# A minibinder against an HMA domain-containing protein

The target was an HMA domain-containing protein from Candidatus Moranbacteria, possibly a single domain of it.

Target sequence: MVGCCGCLSLPAEGNPDGPCLISFEFERLGRKVVIMKHGGECVECAEERFRAVFEKYEGVFITVEGGKISVDRSYYLTAKETHHSYAKEMDMLLEALNVRV

Starting binder sequence: SAERVQRLRMRLTRLVYNAAKKNGVRSADEAFALLRDEIAEIRRELAEEVGSGRRAYRMVRRNVRKTVRIYRRLQRQ

Predicted starting complex, target first:
């Protein structure tokens, strides 16, 4: 069943619930973001997962003001090296937000 | 939970980073001295999450040492 997915790409034949890229309007910035939906995850769940990650790091190394994103580069680099387990999530967040550090 | 542990570790990293940047903390010992009460609170919360005070202490000590060391190294570049 393809029903809850607004996938930008269709899953491969034989794996209809596979991971895919999705696009949605991110209310905090008033623009689209692109993320990877997990296999078996609905679009709505993937969007909420992204919002949870954004909330986690807002006020930590990213700040949003008037629809613009600011990144504390010194903290971001320090935190990434202090906790390698967070590095992937932080980098994926910045990629989805289309922010260059 | 793993999520709560991650948030506590990030909170600790921010706290130590701010001390290094704003107060000139140069070592883990200085950070512990300056931030005693704040670190103790995070340590208690972390101990609840991981079920071990000893493990929480080690995690905090490592986090503080790494944060100070890494910040200072990056400032020298």
């Amino acid at each position: 069943m393809v029903g809850c997915c607004g996938c930008l790409s269709l899953p491969a034949e034989g794996n209809p619930d596979g991971p895919c890229l999705i696009s949605f309007e991110f209310e905090r910035l008033g623009r689209k973001v692109v993320i990877m939906k997990h296999g078996g995850e609905c679009v709505e769940c993937a969007e909420e997962r992204f919002r949870a990650v954004f909330e986690k790091y807002e006020g930590v190394f990213i700040t949003v003001e008037g629809g613009k994103i600011s990144v504390d580069r010194s903290y971001y680099l320090t935190a990434k090296e202090t906790h390698h387990s967070y590095a992937k999530e932080m980098d994926m967040l910045l990629e989805a937000l289309n922010v260059r550090v | 939970s793993a999520e709560r542990v991650q948030r506590l570790r990030m909170r600790l990293t921010r706290l130590v980073y701010n001390a290094a940047k704003k107060n000139g903390v140069r070592s883990a010992d200085e950070a512990f001295a300056l931030l005693r009460d704040e670190i103790a609170e995070i340590r208690r919360e972390l101990a609840e999450e991981v079920g071990s005070g000893r493990r929480a202490y080690r995690m905090v000590r490592r986090n503080v040492r790494k944060t100070v060391r890494i910040y200072r190294r990056l400032q020298r570049q």

All structures and substitution effects described here came from computational prediction, not from measurement.

## The arginines of helix 1 and a leucine of helix 3

Introduced into helix 1 of the binder, R9M left predicted affinity about the same. Arg9 had hydrogen-bonded to target His83 and lain against it, whereas methionine only grazed it, and binder Thr13 lost contact with target Thr82. The hydrogen bond seemed dispensable, and the starting sequence remained the working design.

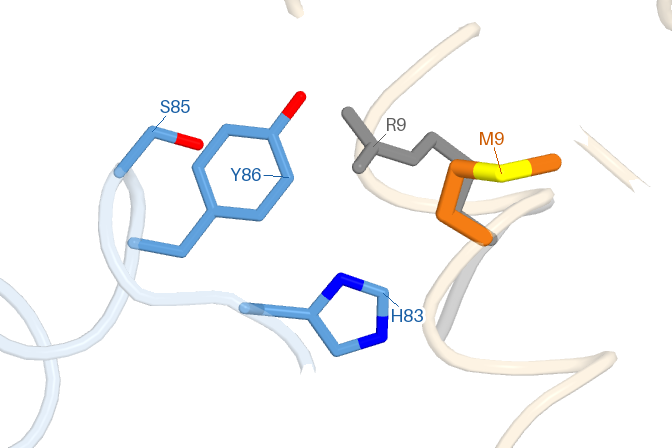
R9M near target His83, Ser85 and Tyr86, with the old side chain in gray, the new one in orange and target residues in blue. Here and below, any dashes link polar atoms that lie close in one sampled model; some don't hold up in repeat predictions, and the text doesn't count them.

With R14M, predicted binding came out far weaker than for the working design. Arg14, also in helix 1, had hydrogen-bonded to the backbone of target Val60, formed a salt bridge with Asp72 and rested against Tyr75. The variant could not be placed reliably on the target and was dropped. Methionine has neither the charge nor the hydrogen-bond donors of arginine, so it probably removed a polar anchor.

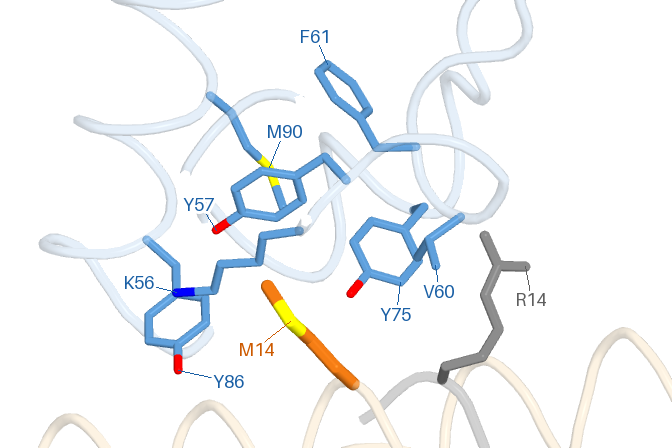
R14M with target residues including Val60, Phe61 and Tyr75.

Binding of the L74M variant was predicted to fall below that of the working design. Leu74, in helix 3, had nestled against target Leu77 and Thr78. Branched leucine may suit this patch better than flexible methionine, although the variant's position was too uncertain to show why. Leucine stayed.

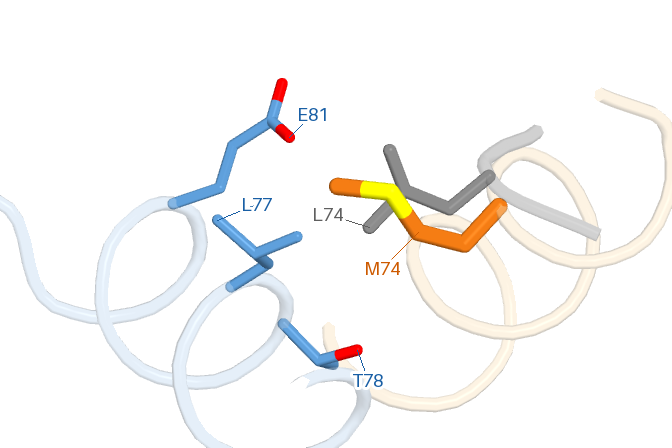
L74M beside target Leu77, Thr78 and Glu81.

## The two ends of the helix 1 contact face

E3F+Y17L sent predicted binding sharply down. Binder Glu3 had formed a salt bridge with target Lys56, while binder Tyr17 had hydrogen-bonded to target Ser74 and lain across Ser74, Tyr75 and Thr78. Neither new side chain could supply those polar interactions, but no dependable arrangement emerged, and the loss could not be assigned to either substitution. Both were discarded.

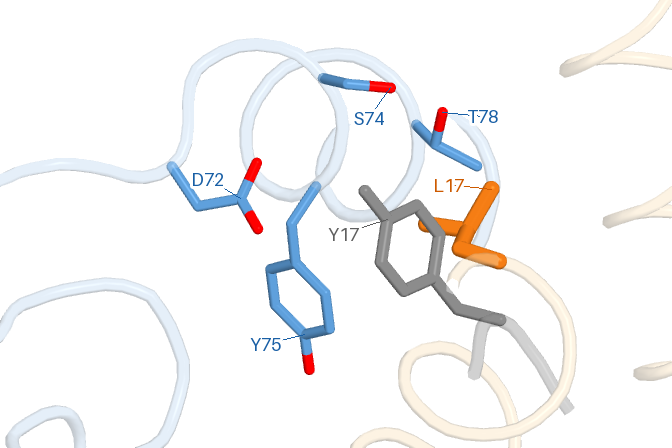
Y17L with target Asp72, Ser74, Tyr75 and Thr78.

E3V alone was classed as affinity-enhancing in the prediction. Valine gave up the salt bridge and scarcely reached target Lys56. Meanwhile, binder Arg7 gained hydrogen bonds to the backbone of target Glu55 and Lys56, and binder Met10 met target Val60. Binder Gln6 lost a backbone hydrogen bond to target Tyr86, and binder Thr13 left target Thr82. Removing the nearby negative charge may have freed Arg7 to engage the target. E3V entered the working design.

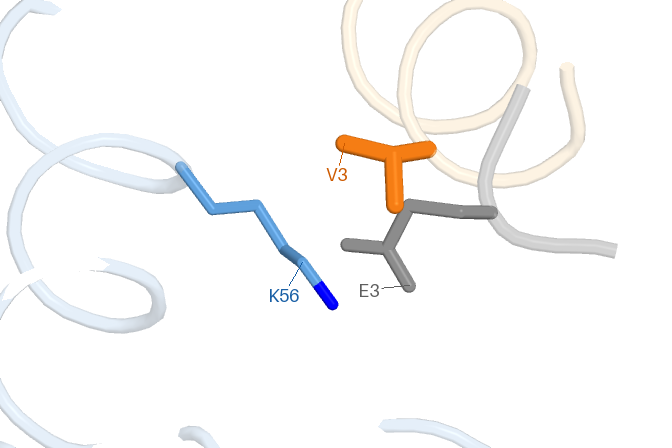
E3V near target Lys56.

Introduced together, Y17H+R54K improved predicted affinity, and both were carried forward. Like tyrosine, binder His17 hydrogen-bonded to target Ser74 and the Tyr75 backbone and lay against both residues, though it no longer reached Thr78. Binder Arg14 added a hydrogen bond to the backbone of target Gly59. Position 54, in helix 3, made no lasting target contact with either side chain. The smaller polar ring was thus the likelier cause, but it was never tested alone.

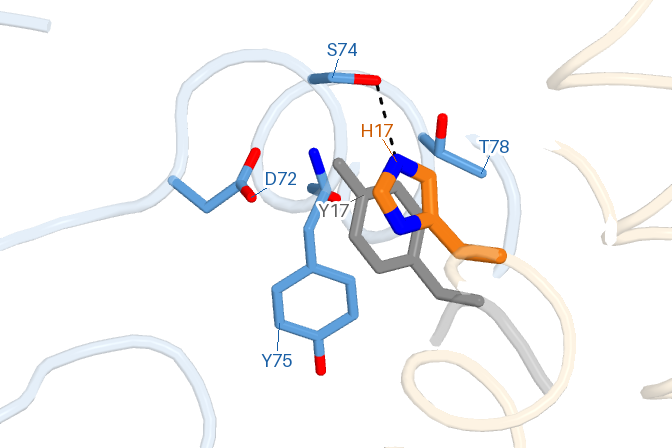
Y17H among target Asp72, Ser74, Tyr75 and Thr78.

## Binder position 10, its surroundings and helix 2

With M10A+I70L, modelled binding came out far weaker, and the binder sat differently on the target. Binder Met10 had fitted among target Tyr57, Val60, His83 and Met90, and binder Ile70 against Thr78, Glu81 and Thr82. Now Ala10 merely brushed the latter patch, while Leu70 occupied the site by Tyr57, Val60 and His83. Alanine may have been too small to hold helix 1 in place, though the two effects could not be separated. Neither substitution was kept.

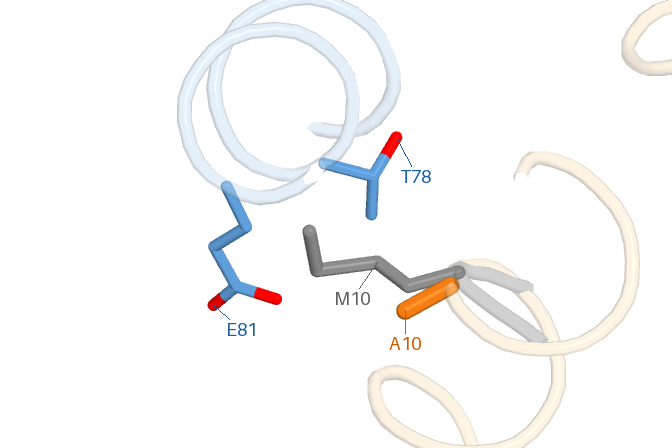
M10A near target Thr78 and Glu81, with the old binder laid onto the new pose.

For M10F, the predicted result was a gain over the working design. Phenylalanine retained methionine's contacts with target Val60, His83 and Met90 and its backbone hydrogen bond to Tyr75, while exchanging Tyr57 for Ala79 and Tyr86. Binder Gln6 also settled against target Lys56 and hydrogen-bonded to Tyr57. A broad, rigid ring probably filled this largely hydrophobic pocket more completely. M10F was retained.

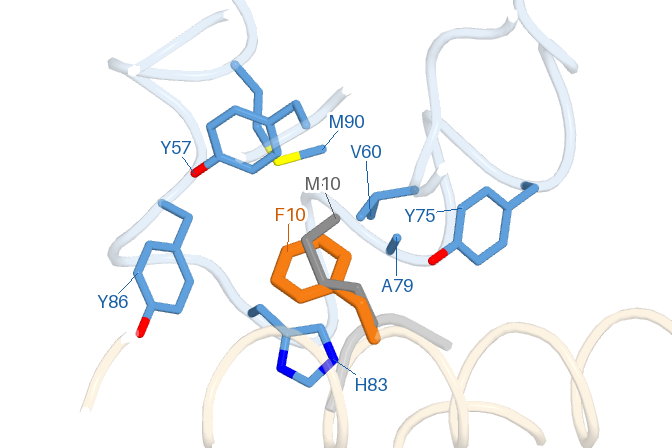
M10F among target Tyr57, Val60, Tyr75, Ala79, His83, Tyr86 and Met90.

R43I left predicted binding flat. Neither arginine nor isoleucine at this helix 2 position made steady contact with the target, which probably explains why so large a chemical change mattered so little. Arg43 remained.

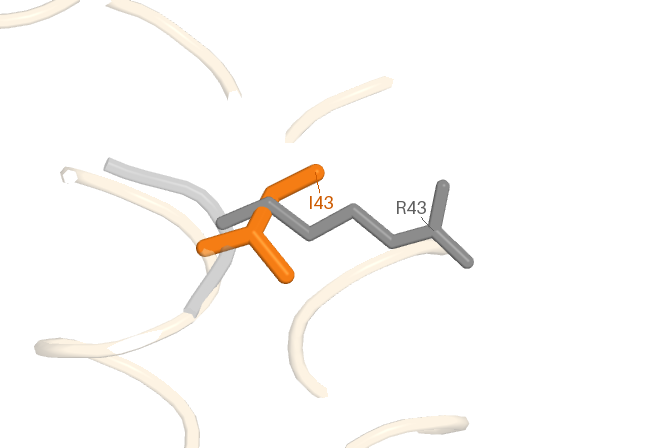
R43I, with no target residue close enough to be drawn.

The pair Q6D+F10I was predicted to be strongly affinity-reducing. Binder Asp6 formed a salt bridge with target Lys56 and hydrogen bonds with Tyr86, but lacked glutamine's bond to Tyr57. Binder Ile10 touched target Lys56, Tyr57, Val60 and Tyr86, losing the ring's contacts with Ala79, His83 and Met90. Binder Arg7 and Arg14 also lost their bonds to the backbone of target Lys56 and Val60, respectively. A poorly filled pocket, the new charge or both may have been responsible, and the working design stood.

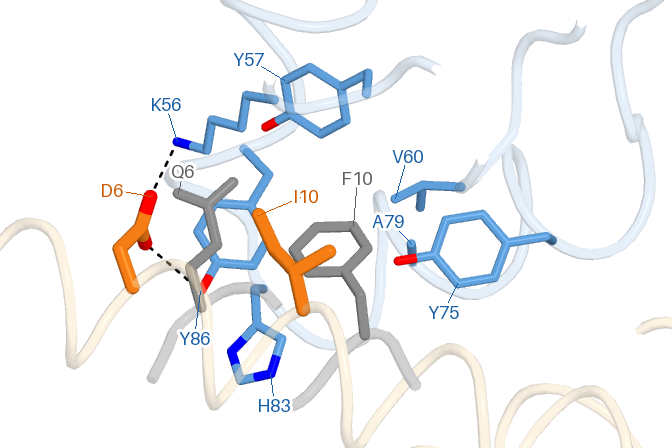
F10I and Q6D with target residues including Lys56, Val60, His83 and Tyr86.

## Around target Ser74 and Thr78

Introduced into helix 3, Y71R conserved predicted affinity and was not adopted. Binder Tyr71 had only skimmed target Ser74 and Thr78, and arginine found no stable partner, so there was apparently little to lose.

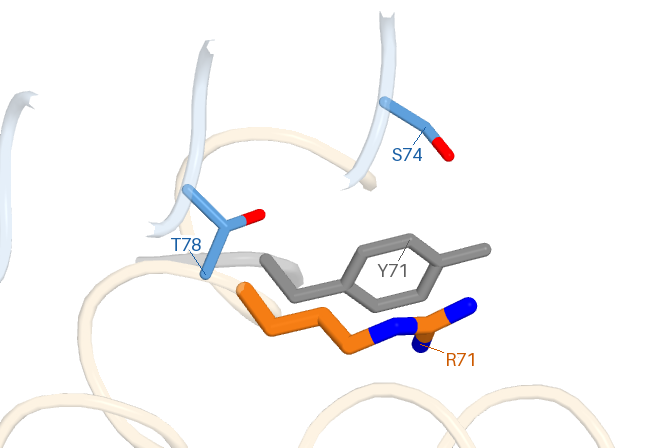
Y71R near target Ser74 and Thr78.

With Y71M, predicted binding was again about equal to that of the working design. Methionine did lie against target Thr78, more closely than tyrosine had, but without evident benefit. Position 71 appeared to be a tolerant edge site, and tyrosine stayed.

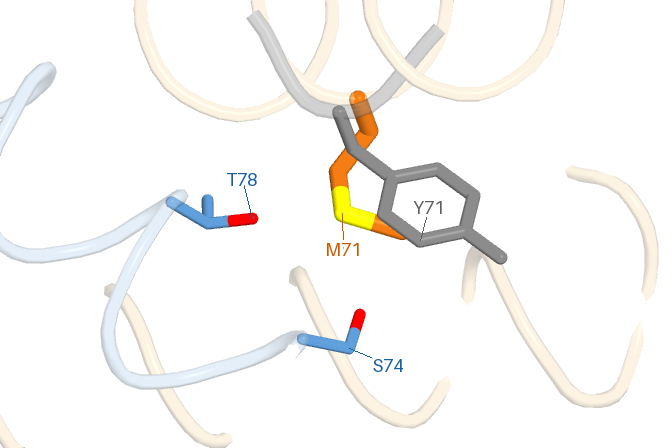
Y71M near target Ser74 and Thr78.

The R7L+H17S variant showed a predicted loss in binding and was set aside. Binder Leu7 could not reproduce arginine's hydrogen bond to the backbone of target Lys56 and made only glancing contact with Lys56 and Val60. Binder Ser17 lost histidine's hydrogen bonds and hardly reached target Tyr75. New hydrogen bonds from binder Gln6 to target Lys56, and from the binder Arg9 backbone to target His83, evidently did not compensate. Either substitution could have caused the decline.

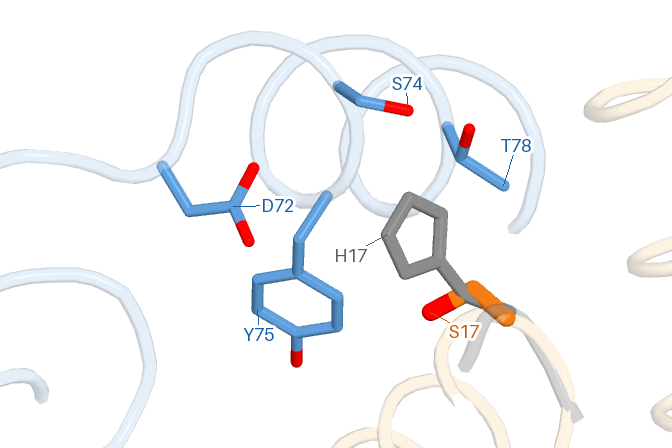
H17S with target Asp72, Ser74, Tyr75 and Thr78.

## Binder position 6 and the helix 3 face near target Thr82

Q6M+I70V moved predicted binding up, and both joined the working design. Binder Met6 kept glutamine's contacts with target Lys56 and Tyr86 and replaced the hydrogen bond to Tyr57 with nonpolar contact. Binder Val70 still met target Thr78 and Glu81 but, unlike isoleucine, fell short of Thr82. Methionine plausibly suited the tyrosine rings and the lysine's hydrocarbon stem, although the smaller valine may also have contributed.

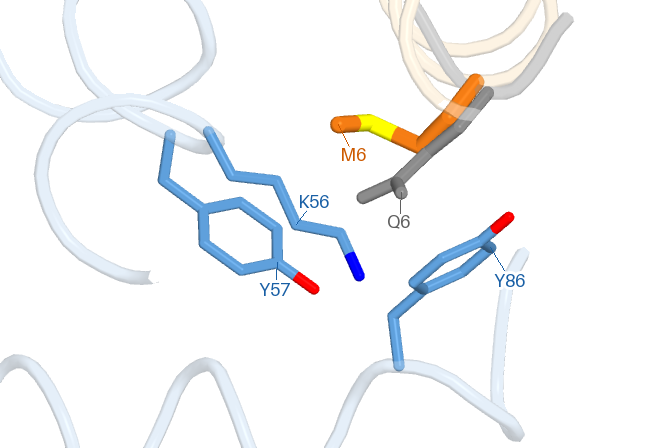
Q6M beside target Lys56, Tyr57 and Tyr86.

K66Y was classed as affinity-neutral in the prediction and was not kept. Binder Lys66 had leaned on target Thr82 and hydrogen-bonded to its backbone, whereas tyrosine touched it only lightly. That hydrogen bond apparently contributed little.

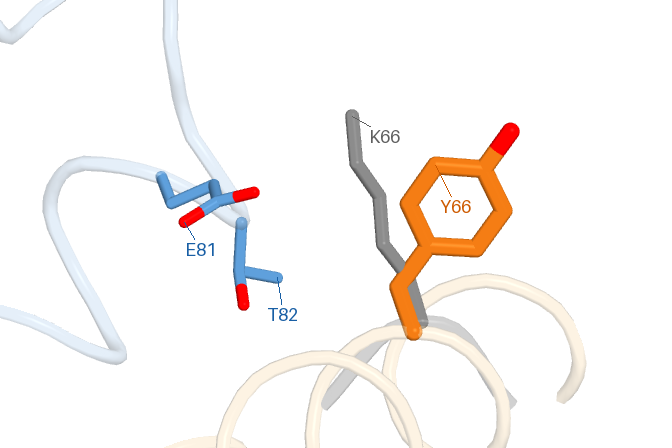
K66Y near target Glu81 and Thr82.

Introduced together, M6D+T67H severely compromised predicted affinity, and neither was adopted. Binder Asp6 gained a salt bridge with target Lys56 and a hydrogen bond to Tyr86, but lost methionine's contact with Tyr57. Binder His67 pressed against target Thr78 and Thr82, which threonine had only grazed, and hydrogen-bonded to Thr82. Binder Arg9 bonded to target Tyr86, and binder Arg14 paired with target Asp72. However, binder Arg7 lost its hold on the target's Lys56 backbone and Val60, and binder Phe10 shifted from target Ala79 toward Tyr57. Both Asp6 designs thus lost the same Arg7 bond, suggesting that nearby negative charge diverted the arginine, although aspartate was never tested alone.

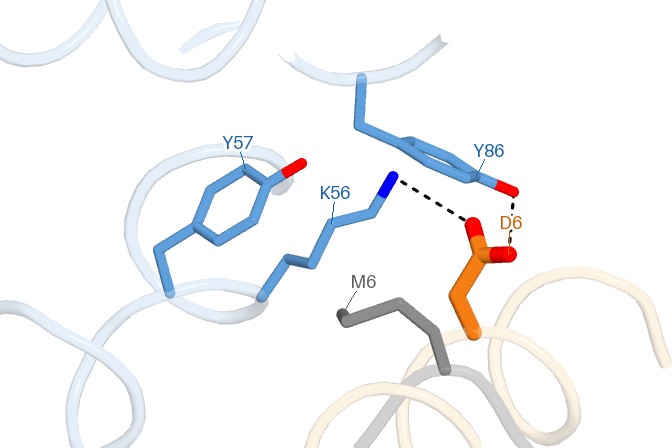
M6D beside target Lys56, Tyr57 and Tyr86.

## The whole interface

The best design carried E3V+Q6M+M10F+Y17H+R54K+I70V. It was predicted to bind far better than the starting sequence, with a confidently modelled interface.

Final binder sequence: SAVRVMRLRFRLTRLVHNAAKKNGVRSADEAFALLRDEIAEIRRELAEEVGSGKRAYRMVRRNVRKTVRVYRRLQRQ

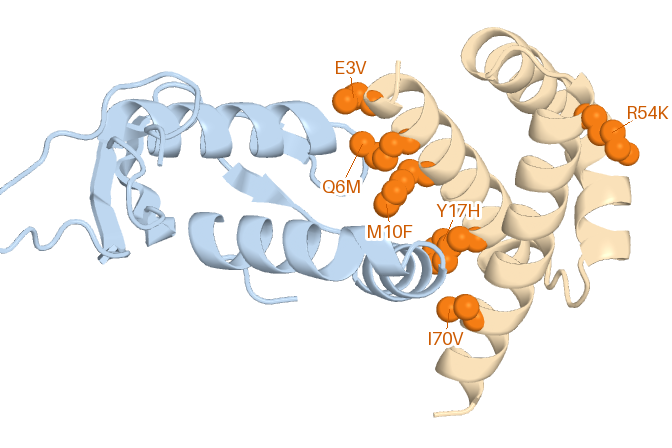
The final complex, with the target in pale blue, the binder in pale orange and side chains that differ from the start as orange spheres.

The predictions favored a hydrophobic center on binder helix 1. Phenylalanine at position 10 filled the pocket lined by target Val60, Ala79, His83, Tyr86 and Met90, and methionine at position 6, adopted together with Val70, covered target Lys56, Tyr57 and Tyr86. Around this center they favored hydrogen-bonding side chains on the binder: arginines at 7 and 14 to reach the target backbone around Lys56 and Val60, and a polar ring at 17 against target Ser74 and Tyr75. On helix 3, they favored leucine at 74 against target Leu77 and accepted valine at 70 against target Thr78 and Glu81. Binder positions 9, 43, 66 and 71 tolerated the substitutions tried.

The predictions argued against replacing binder Arg14 or Leu74 with methionine, and for valine over glutamate at position 3. Less certainly, since these came only in pairs, they disfavored aspartate at 6, leucine at 7, alanine or isoleucine at 10, and leucine or serine at 17. A salt bridge to target Lys56 was no guide to predicted affinity, which seemed to depend more on a filled pocket and intact hydrogen bonds to the target backbone.